Nanobody variants directed at the bifunctional enzyme CoaBC

The target was a Bacteroidota sequence from the bifunctional phosphopantothenoylcysteine decarboxylase/phosphopantothenate--cysteine ligase CoaBC: MNQESFKGKTVLLTAGPTQEPIDPVRFIGNHSTGKMGYALAECFAQRGATVQLVAGPTNLHAHHANITVTNVTTADEMYAAVLEHADAADILIFAAAVADYKPKVTAEKKIKKSGNELTIELVKNVDIAAALGQRKKPGQFSVGFALETHNENTNAREKLHKKNLDMIVLNSLNDAGAGFRHDTNKITVIEQEATTAFELKPKSEVAQDIVNLIWDRLHG

The starting binder was a nanobody (VHH) of 120 residues: QVQLQESGGGLVQPGGSLRLSCAASGFTFIDYLMSWVRQAPGEGREWVSSISAYRNRTFYAKSVKGRFTIARDNVKNTLYLLMDSLKSDDTAVYYCAKLPNSFDDTFDSWGQGTQVTVSS

Structure prediction before any mutation:
């Protein structure tokens, strides 16, 4: 119907950090605000998609009627919520900053200090993108997010294969203003046969670039 | 080591009910999200339901939502699946699984499974 419309498409999207409880008061988590994931959700919704947004703790709100928000706290909850919606999704976008580790044991009461030290044993959390890659249905399009590293192209393409992703969005760490300004971002999109670099711009415009590229790959 | 033992399967007519149990040992049950996964003959494994460690939140596949209820007893280290309004499509081996220690096709540990057969 409309040029570049996502009407009739369902997008499953993760956003925000996870919080892994140590005790009822304290947790381990990342600094993510969720702004990139919410910008993507709004962009898809504006283009007619039905958006299932699985969101960790943030101060953000979704403002479009096409967006359904499922609030979760931990990586395990995010994974289960993703599984609940994954079969119906045409597009899966893993933009959440999922904690890599969680406490092995969660205390029922606030841990009291008994000295100058507290030791917490950690275990790995689920890699949600990898888990969903193993269960990916034909016709599903999937996107991961990662921070740019030393061997960025090699590492990203290895992750594409290992996680069965169609795209990985790399956030730049090497440019002044990227990743450190909460309103802007600079990205490179890695695909099996393509690398697309974008200039530093506001996150809402970065979201447009990502959504446009996805539309092109689905329709072009 | 980690042990998961499912029970409660059987033969039931369409519309009937069953209650599955999974006795867990060898790990701190209360700290883990627990899941039911099923496998019909000739099919891949299908996620059915999960219950989180944190706040006991429940999640269901669309195919079972409203008919199945997941529950846990953290004192007895037992996971349950109450299945109502059973259909022939629910025929499968049902497995209890400990998530999220596995990031691939193999969960950190699986039980032996219990057969549920729904036939007219």
């Amino acid at each position: 119907m409309n040029q570049e419309s996502f009407k009739g498409k369902t997008v499953l999207l993760t956003a925000g950090p996870t919080q892994e409880p140590i005790d009822p008061v304290r947790f381990i988590g990342n600094h993510s605000t969720g702004k990139m994931g919410y910008a993507l959700a709004e962009c898809f919704a504006q283009r007619g998609a039905t958006v299932q947004l699985v969101a960790g703790p943030t101060n953000l709100h979704a403002h479009h009627a096409n967006i359904t928000v499922t609030n979760v706290t931990t990586a395990d909850e995010m994974y289960a919520a993703v599984l609940e919606h994954a079969d119906a999704a045409d597009i899966l976008i893993f933009a959440a900053a999922v904690a890599d580790y969680k406490p092995k044991v969660t205390a029922e009461k606030k841990i009291k200090k008994s000295g100058n030290e507290l030791t917490i044993e950690l275990v790995k959390n689920v890699d949600i993108a990898a888990a969903l890659g193993q269960r990916k249905k034909p016709g599903q399009f999937s996107v991961g997010f990662a921070l740019e590293t030393h061997n960025e192209n090699t590492n990203a393409r290895e992750k594409l294969h290992k996680k069965n992703l169609d795209m990985i969005v790399l956030n730049s760490l090497n440019d002044a203003g990227a990743g450190f300004r909460h309103d802007t971002n600079k990205i490179t999109v890695i695909e099996q046969e393509a690398t697309t670099a974008f200039e530093l711009k506001p996150k809402s415009e970065v979201a447009q670039d990502i959504v446009n590229l996805i539309w092109d790959r689905l329709h072009g | 080591q980690v042990q998961l033992q499912e029970s409660g399967g059987g033969l039931v007519q369409p519309g009937g009910s069953l209650r599955l149990s999974c006795a867990a040992s060898g790990f701190t049950f209360i700290d883990y999200l627990m899941s039911w996964v099923r496998q019909a003959p000739g099919e891949g494994r299908e996620w059915v339901s999960s219950i989180s460690a944190y706040r006991n939140r429940t999640f269901y596949a669309k195919s079972v939502k409203g008919r199945f209820t997941i529950a846990r007893d953290n004192v007895k280290n037992t996971l349950y699946l109450l299945m109502d309004s059973l259909k022939s499509d629910d025929t499968a081996v049902y497995y209890c699984a400990k998530l999220p220690n596995s990031f691939d096709d193999t969960f950190d540990s699986w039980g032996q499974g219990t057969q549920v057969t729904v036939s007219s």

Residues are numbered sequentially along each chain, without an antibody numbering scheme. The site centred on a helical stretch of the target bearing the acidic Asp76, Glu77 and Glu84 and the nonpolar Ala80, Ala81 and Leu83. In the starting design, binder Leu33, Trp47, Ser52, Arg57, Phe59 and Lys65 covered this stretch. Around it, the binder's complementarity-determining regions (CDRs) reached target loops, CDR1 near Val105, CDR2 near Thr73 and CDR3 near Val126. All structures and binding outcomes were predicted by a computational model of the interface, and none was measured.

In round 1, p.Thr106Pro in CDR3 was predicted to improve binding and was carried forward. Neither threonine nor proline held a consistent contact with the target, so direct contacts did not explain the gain. Proline restricts the backbone and may have favored a useful loop conformation.

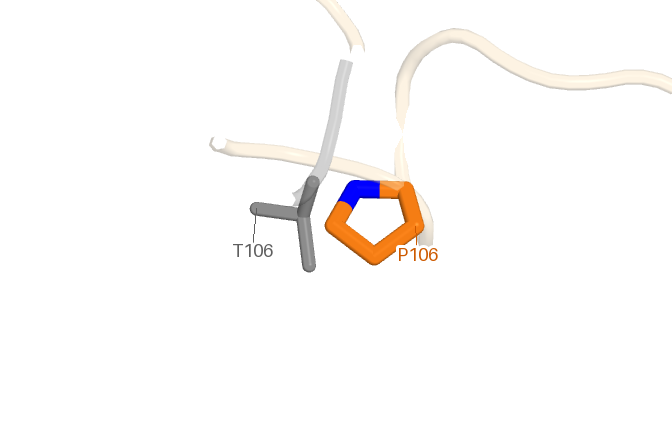
Binder p.Thr106Pro, with the old side chain (gray) overlaid on the new (orange) and no target residue (blue in other close-ups) near enough to be drawn. The close-ups each come from a single predicted structure, whose polar contacts are dashed; the text counts only contacts that most of the models share.

Round 2 combined p.Ser52Leu and p.Tyr54Asn in CDR2, and predicted binding was far weaker than for the best design so far. In that design, binder Ser52 grazed target Glu77, while Tyr54 had no stable contact. The variant could not be placed reliably and was discarded. Added bulk at position 52 or loss of the aromatic ring could have been responsible.

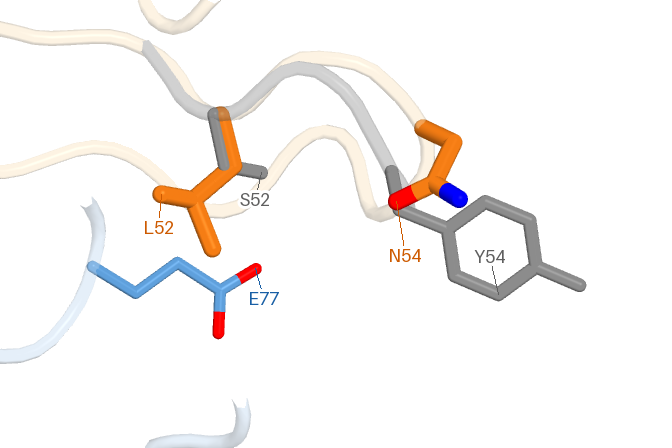
Binder p.Ser52Leu and p.Tyr54Asn, superimposed on the earlier pose beside target Glu77.

The CDR3 mutation p.Leu99Asn, in round 3, was predicted to be neutral. Leucine made only marginal contact with target Asp76 and Lys102, and asparagine with Asp76 alone. With little packing to lose, the position apparently tolerated a polar amide in this background. Leu99 was retained.

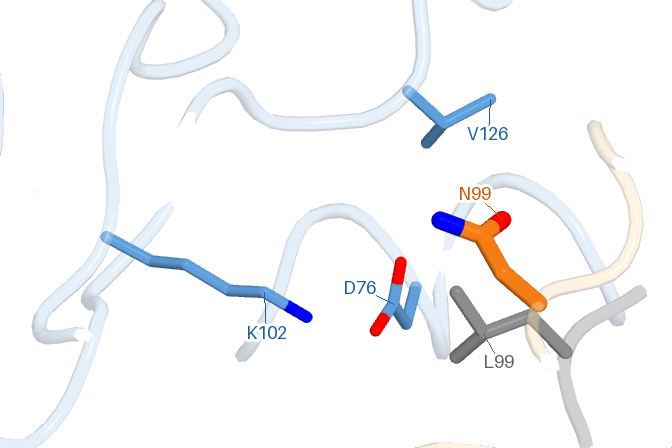
Binder p.Leu99Asn with target Asp76, Lys102 and Val126.

In round 4, p.Arg55Asn in CDR2 decreased predicted affinity and was not kept. The arginine had only brushed target Thr73 and Glu77, yet without it the model found no dependable binding mode. Its positive charge may have complemented this acidic surface even without close packing.

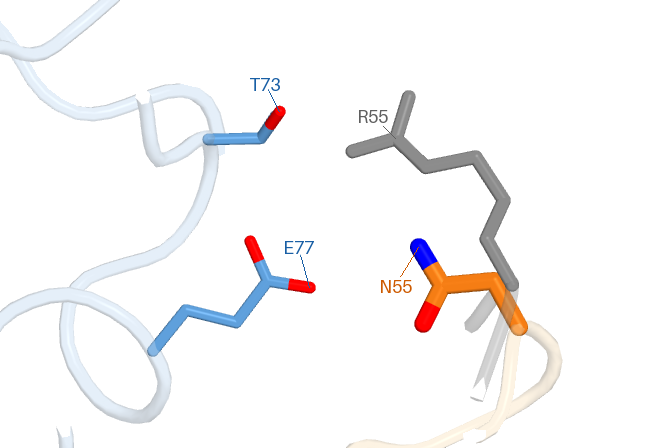
Binder p.Arg55Asn with target Thr73 and Glu77.

Round 5 introduced p.Ser52Arg in CDR2, which was predicted to impair binding severely. The serine's light contact with target Glu77 gave way to an uncertain placement of the whole binder. Although arginine can pair with acidic residues, there was probably too little room for its long side chain, and Ser52 stayed.

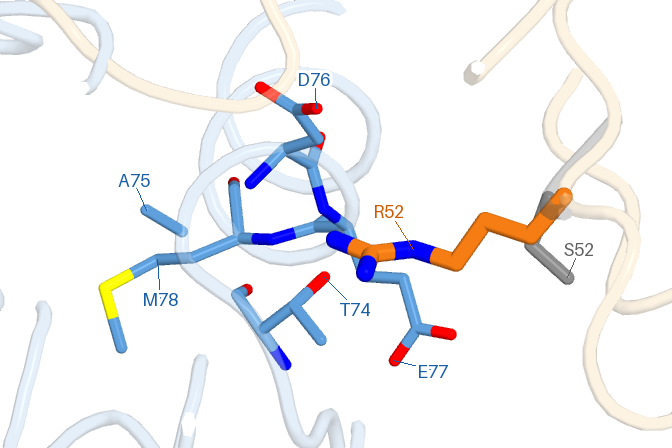
Binder p.Ser52Arg, superimposed on the earlier pose, with target residues Thr74 to Met78.

With p.Leu33Asn in CDR1, the round 6 variant was predicted to bind far worse. Binder Leu33 had rested against target Asp76, whereas the asparagine variant yielded no reliable complex and was dropped. The two side chains are similar in size, which suggested that leucine's nonpolar surface mattered even beside a charged residue.

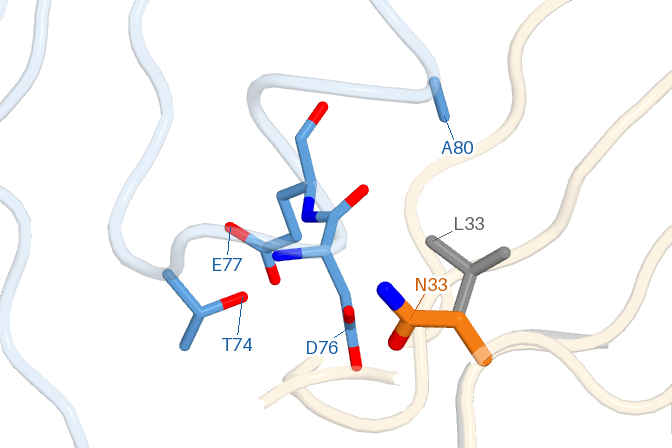
Binder p.Leu33Asn, superimposed on the earlier pose, with target Thr74, Asp76, Glu77 and Ala80.

In round 7, p.Ser52His was predicted to be strongly deleterious and was rejected. No convincing pose remained once an imidazole ring replaced the small serine next to target Glu77. Histidine differs from leucine and arginine in chemistry but shares their greater bulk, pointing to a size limit at binder position 52.

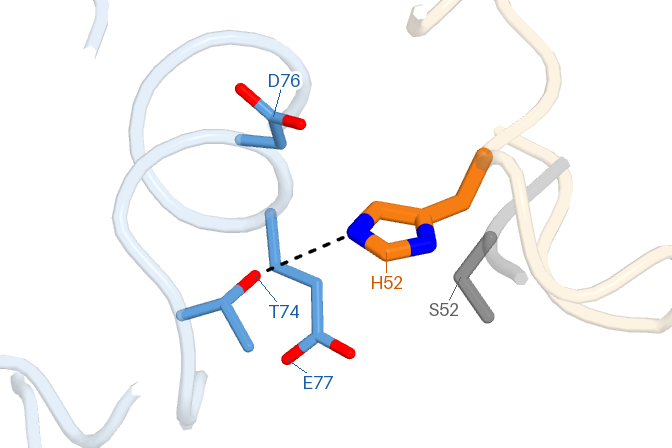
Binder p.Ser52His with target Thr74, Asp76 and Glu77.

Round 8 placed p.Ile30Arg in CDR1, and predicted affinity increased. Isoleucine had made no lasting contact. Arginine lay against target Glu108, formed a salt bridge with it and hydrogen-bonded to the backbone of target Thr106, so its reach and charge appeared to suit this loop. Binder Asp31 also gained packing against target Val105, as did binder Tyr54 against target Pro21 and Thr73. The variant became the best design so far.

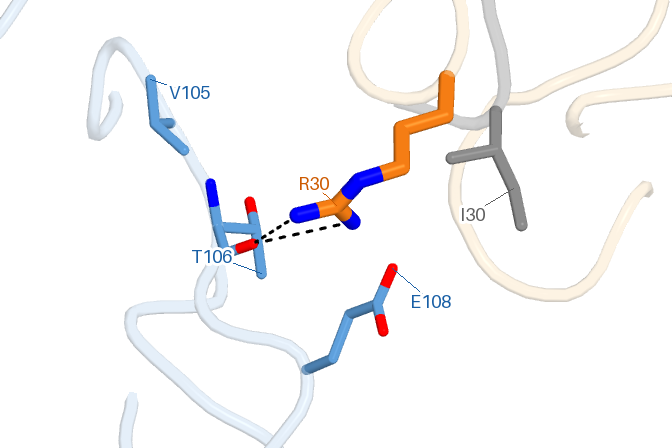
Binder p.Ile30Arg with target Val105, Thr106 and Glu108.

In round 9, p.Phe59Met in CDR2 made predicted binding much weaker. Phenylalanine had spanned target Glu77, Ala80, Ala81 and Glu84, while the methionine variant could not be positioned with confidence. The small alanines probably left a shallow nonpolar patch that a flat, rigid ring covered better than a flexible chain. Phe59 was kept.

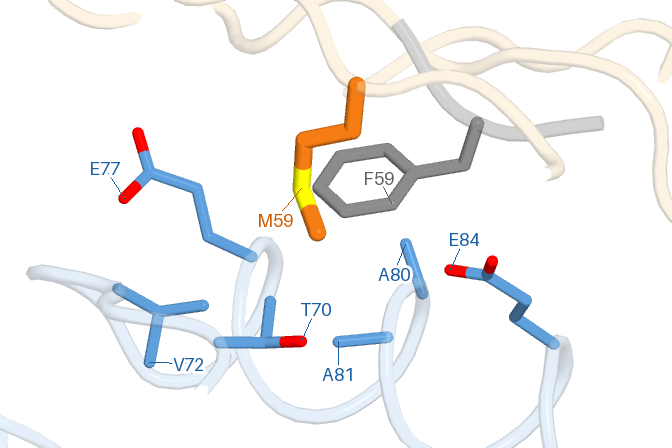
Binder p.Phe59Met with target residues including Glu77, Ala80, Ala81 and Glu84.

The round 10 mutation, p.Phe103Pro in CDR3, was predicted to be beneficial and was adopted. Phenylalanine had lain along target Lys124 to Asp127 in the starting design but had no persistent contact by this stage. Proline only skimmed target Ala130, making an effect on loop shape more plausible than a gain from direct packing.

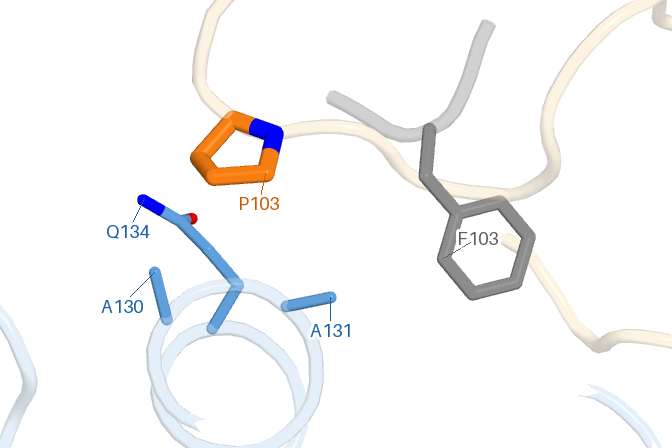
Binder p.Phe103Pro, with the old binder overlaid on the new pose, near target Ala130, Ala131 and Gln134.

In round 11, p.Arg57Tyr in CDR2 sharply decreased predicted affinity. Arginine had formed a salt bridge with target Glu77 and a hydrogen bond to the backbone of target Asn71. Tyrosine kept only a glancing contact with Asn71, and binder Tyr54 lost its packing against Glu77. A neutral ring apparently could not serve both partners as the guanidinium group had, and Arg57 remained.

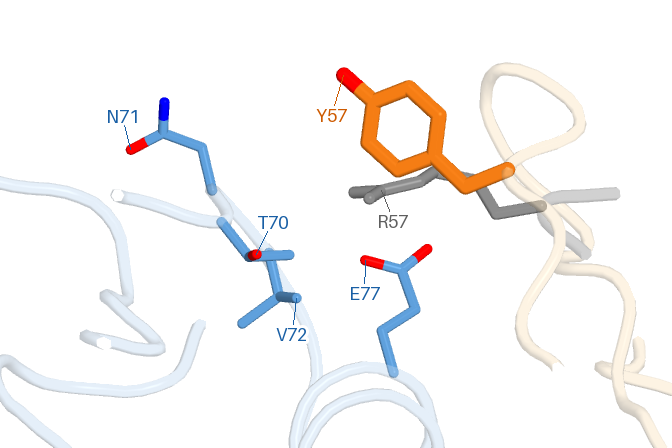
Binder p.Arg57Tyr with target Thr70, Asn71, Val72 and Glu77.

Round 12 tested p.Phe59Tyr, which was predicted to bind far worse and was set aside. The ring still covered target Glu77, Ala80 and Ala81 but no longer Glu84, and binder Asp31 lost its packing against target Val105. Tyrosine adds only a hydroxyl, so this patch may have lacked the room or a hydrogen-bond partner for it.

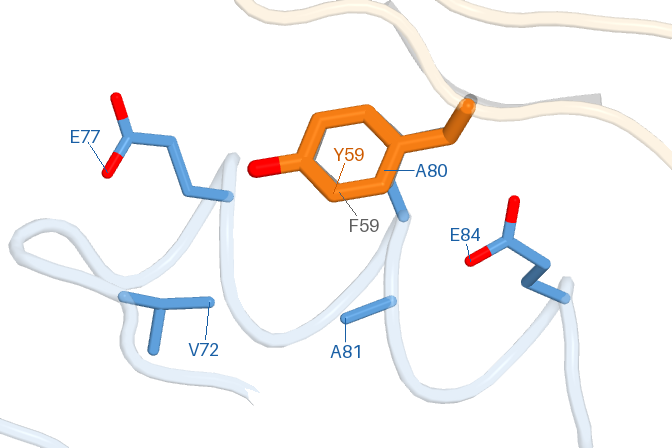
Binder p.Phe59Tyr with target Val72, Glu77, Ala80, Ala81 and Glu84.

Round 13 paired p.Asp31Ser in CDR1 with p.Pro100Gly in CDR3, and predicted binding was far stronger. Serine gave up the aspartate's packing against target Val105 but kept the hydrogen bond to the backbone of target Thr106 and added one to its side chain. Glycine lightly touched target Val126, where proline had made no regular contact.

Elsewhere, binder Thr28 now met target Val105, binder Tyr32 hydrogen-bonded to the backbone of target Lys104, and binder Pro106 settled against target Tyr79, although binder Tyr54 lost its packing against Glu77. A smaller, uncharged residue in CDR1 and a freer CDR3 backbone may have let both loops sit closer. Their contributions could not be separated, and both mutations were carried forward.

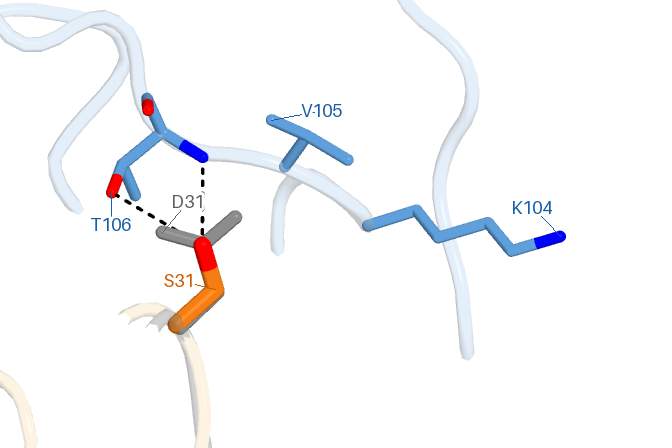
Binder p.Asp31Ser with target Lys104, Val105 and Thr106.

In round 14, p.Pro106Tyr in CDR3 was predicted to impair binding and was not retained. Proline had sat against target Tyr79 and Ala131. Tyrosine reached target Val126, Ala130, Ala131 and Gln134 but left Tyr79, and binder Tyr32 lost its packing against target Lys102. The wider footprint apparently did not make up for the proline's fit or rigidity.

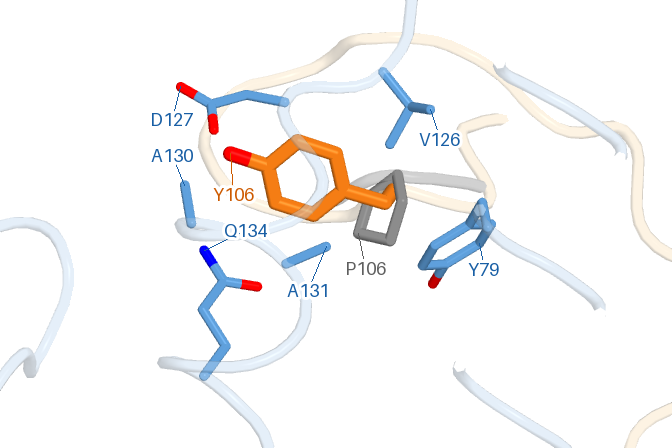
Binder p.Pro106Tyr with target residues including Tyr79, Val126, Ala131 and Gln134.

With p.Pro106Leu in round 15, predicted affinity decreased. Leucine preserved the contacts with target Tyr79 and Ala131, but packing was lost between binder Tyr32 and target Lys102 and between binder Phe107 and Tyr79. This suggested that proline, which was kept, helped to organize other binder residues as well as supplying a nonpolar surface.

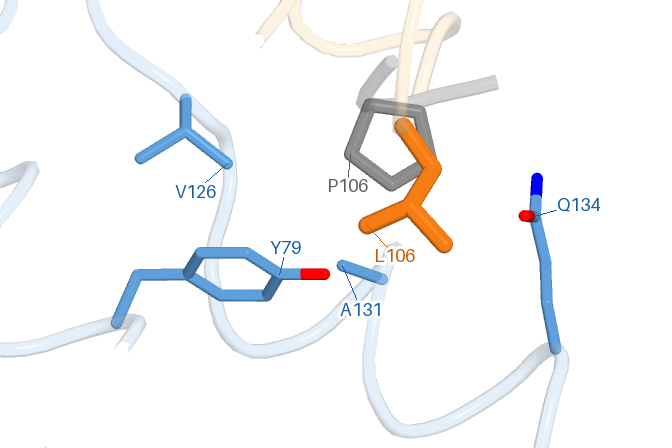
Binder p.Pro106Leu with target Tyr79, Val126, Ala131 and Gln134.

Round 16 combined p.Leu99Thr and p.Asp108Thr in CDR3, a pair predicted to be deleterious. Binder Leu99 by now nestled against target Asp76, Tyr79 and Val126, whereas the shorter threonine scarcely reached Asp76. Binder position 108 had no steady partner with either residue. Binder Ser52 gained a hydrogen bond to target Glu77, but binder Phe107 lost its packing against Tyr79. Reduced packing was a plausible cause, though an effect of p.Asp108Thr could not be excluded. Neither mutation was kept.

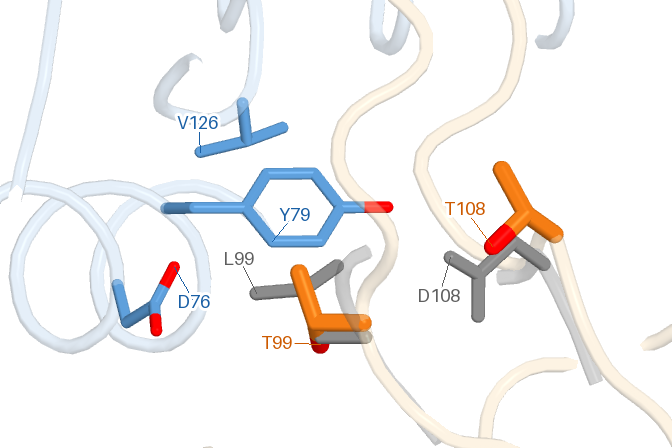
Binder p.Leu99Thr and p.Asp108Thr with target Asp76, Tyr79 and Val126.

In round 17, p.Leu33Asn was applied to the updated design and was again predicted to bind far worse. This time asparagine kept the contact with target Asp76 and hydrogen-bonded to its backbone. Binder Tyr54 and Asn101 gained packing against target Glu77 and Val123, respectively, while binder Tyr32 lost it against target Lys102. These changes did not readily explain so large a loss, which may have reflected the cost of burying a polar amide. Leu33 stayed.

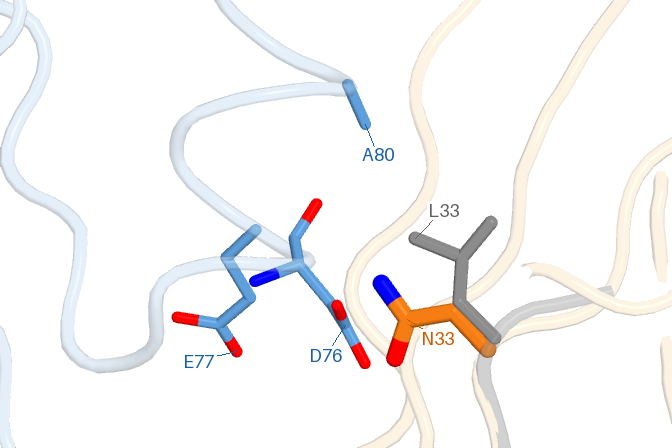
Binder p.Leu33Asn with target Asp76, Glu77 and Ala80.

Round 18 repeated p.Ser52Arg on the best design so far, and predicted affinity fell steeply. Serine now sat snugly against target Glu77, while the arginine variant again had no trustworthy pose and was discarded. Crowding against the target helix remained the likeliest explanation.

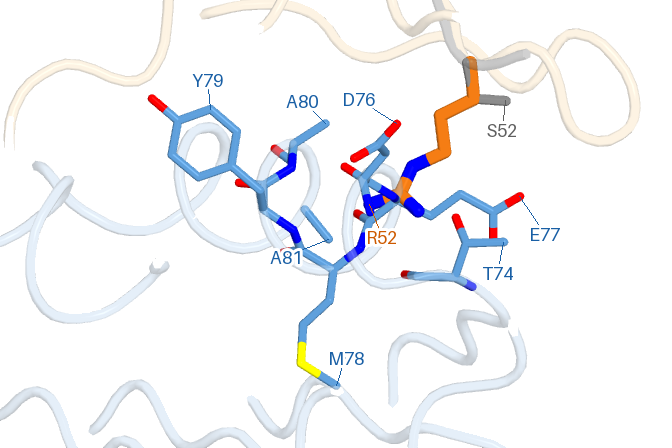
Binder p.Ser52Arg, superimposed on the earlier pose, with target residues including Thr74, Asp76, Glu77 and Ala80.

The best design overall came from round 13, carried p.Ile30Arg, p.Asp31Ser, p.Pro100Gly, p.Phe103Pro and p.Thr106Pro, and was predicted to bind far better than the start, with a confidently modelled interface: QVQLQESGGGLVQPGGSLRLSCAASGFTFRSYLMSWVRQAPGEGREWVSSISAYRNRTFYAKSVKGRFTIARDNVKNTLYLLMDSLKSDDTAVYYCAKLGNSPDDPFDSWGQGTQVTVSS

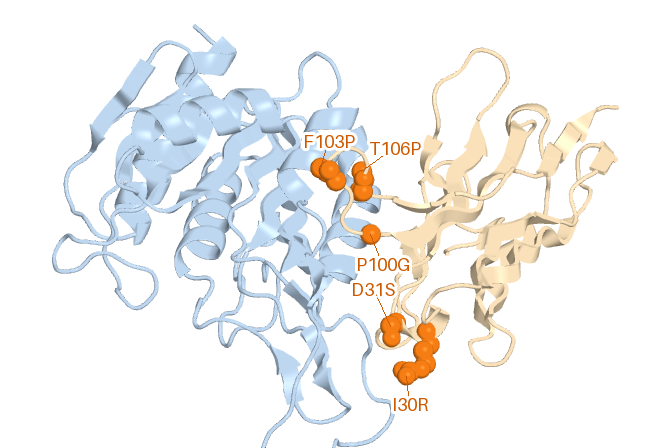
The final complex, with the target in pale blue, the binder in pale orange and side chains that differ from the start as orange spheres.

Against the target's acidic helix, the predictions favored close nonpolar packing bordered by positive charge. On the binder, this meant leucine at 33 against target Asp76, phenylalanine at 59 over target Ala80 and Ala81, and a small serine at 52 and arginines at 55 and 57 near target Glu77. Framework residues Trp47, Tyr60 and Lys65 also met target Glu84 but were never varied. At the target loop from Lys104 to Glu108, the favored binder offered Arg30 for a salt bridge and Ser31 for hydrogen bonds, the latter assessed only together with Gly100. In CDR3, the predictions favored prolines at 103 and 106, with Leu99, Pro106 and Phe107 gathered around target Tyr79. They disfavored bulk at binder position 52, a polar amide at 33, loss of either CDR2 arginine, a flexible or hydroxylated side chain at 59, and larger replacements for Pro106, even where these touched more of the target.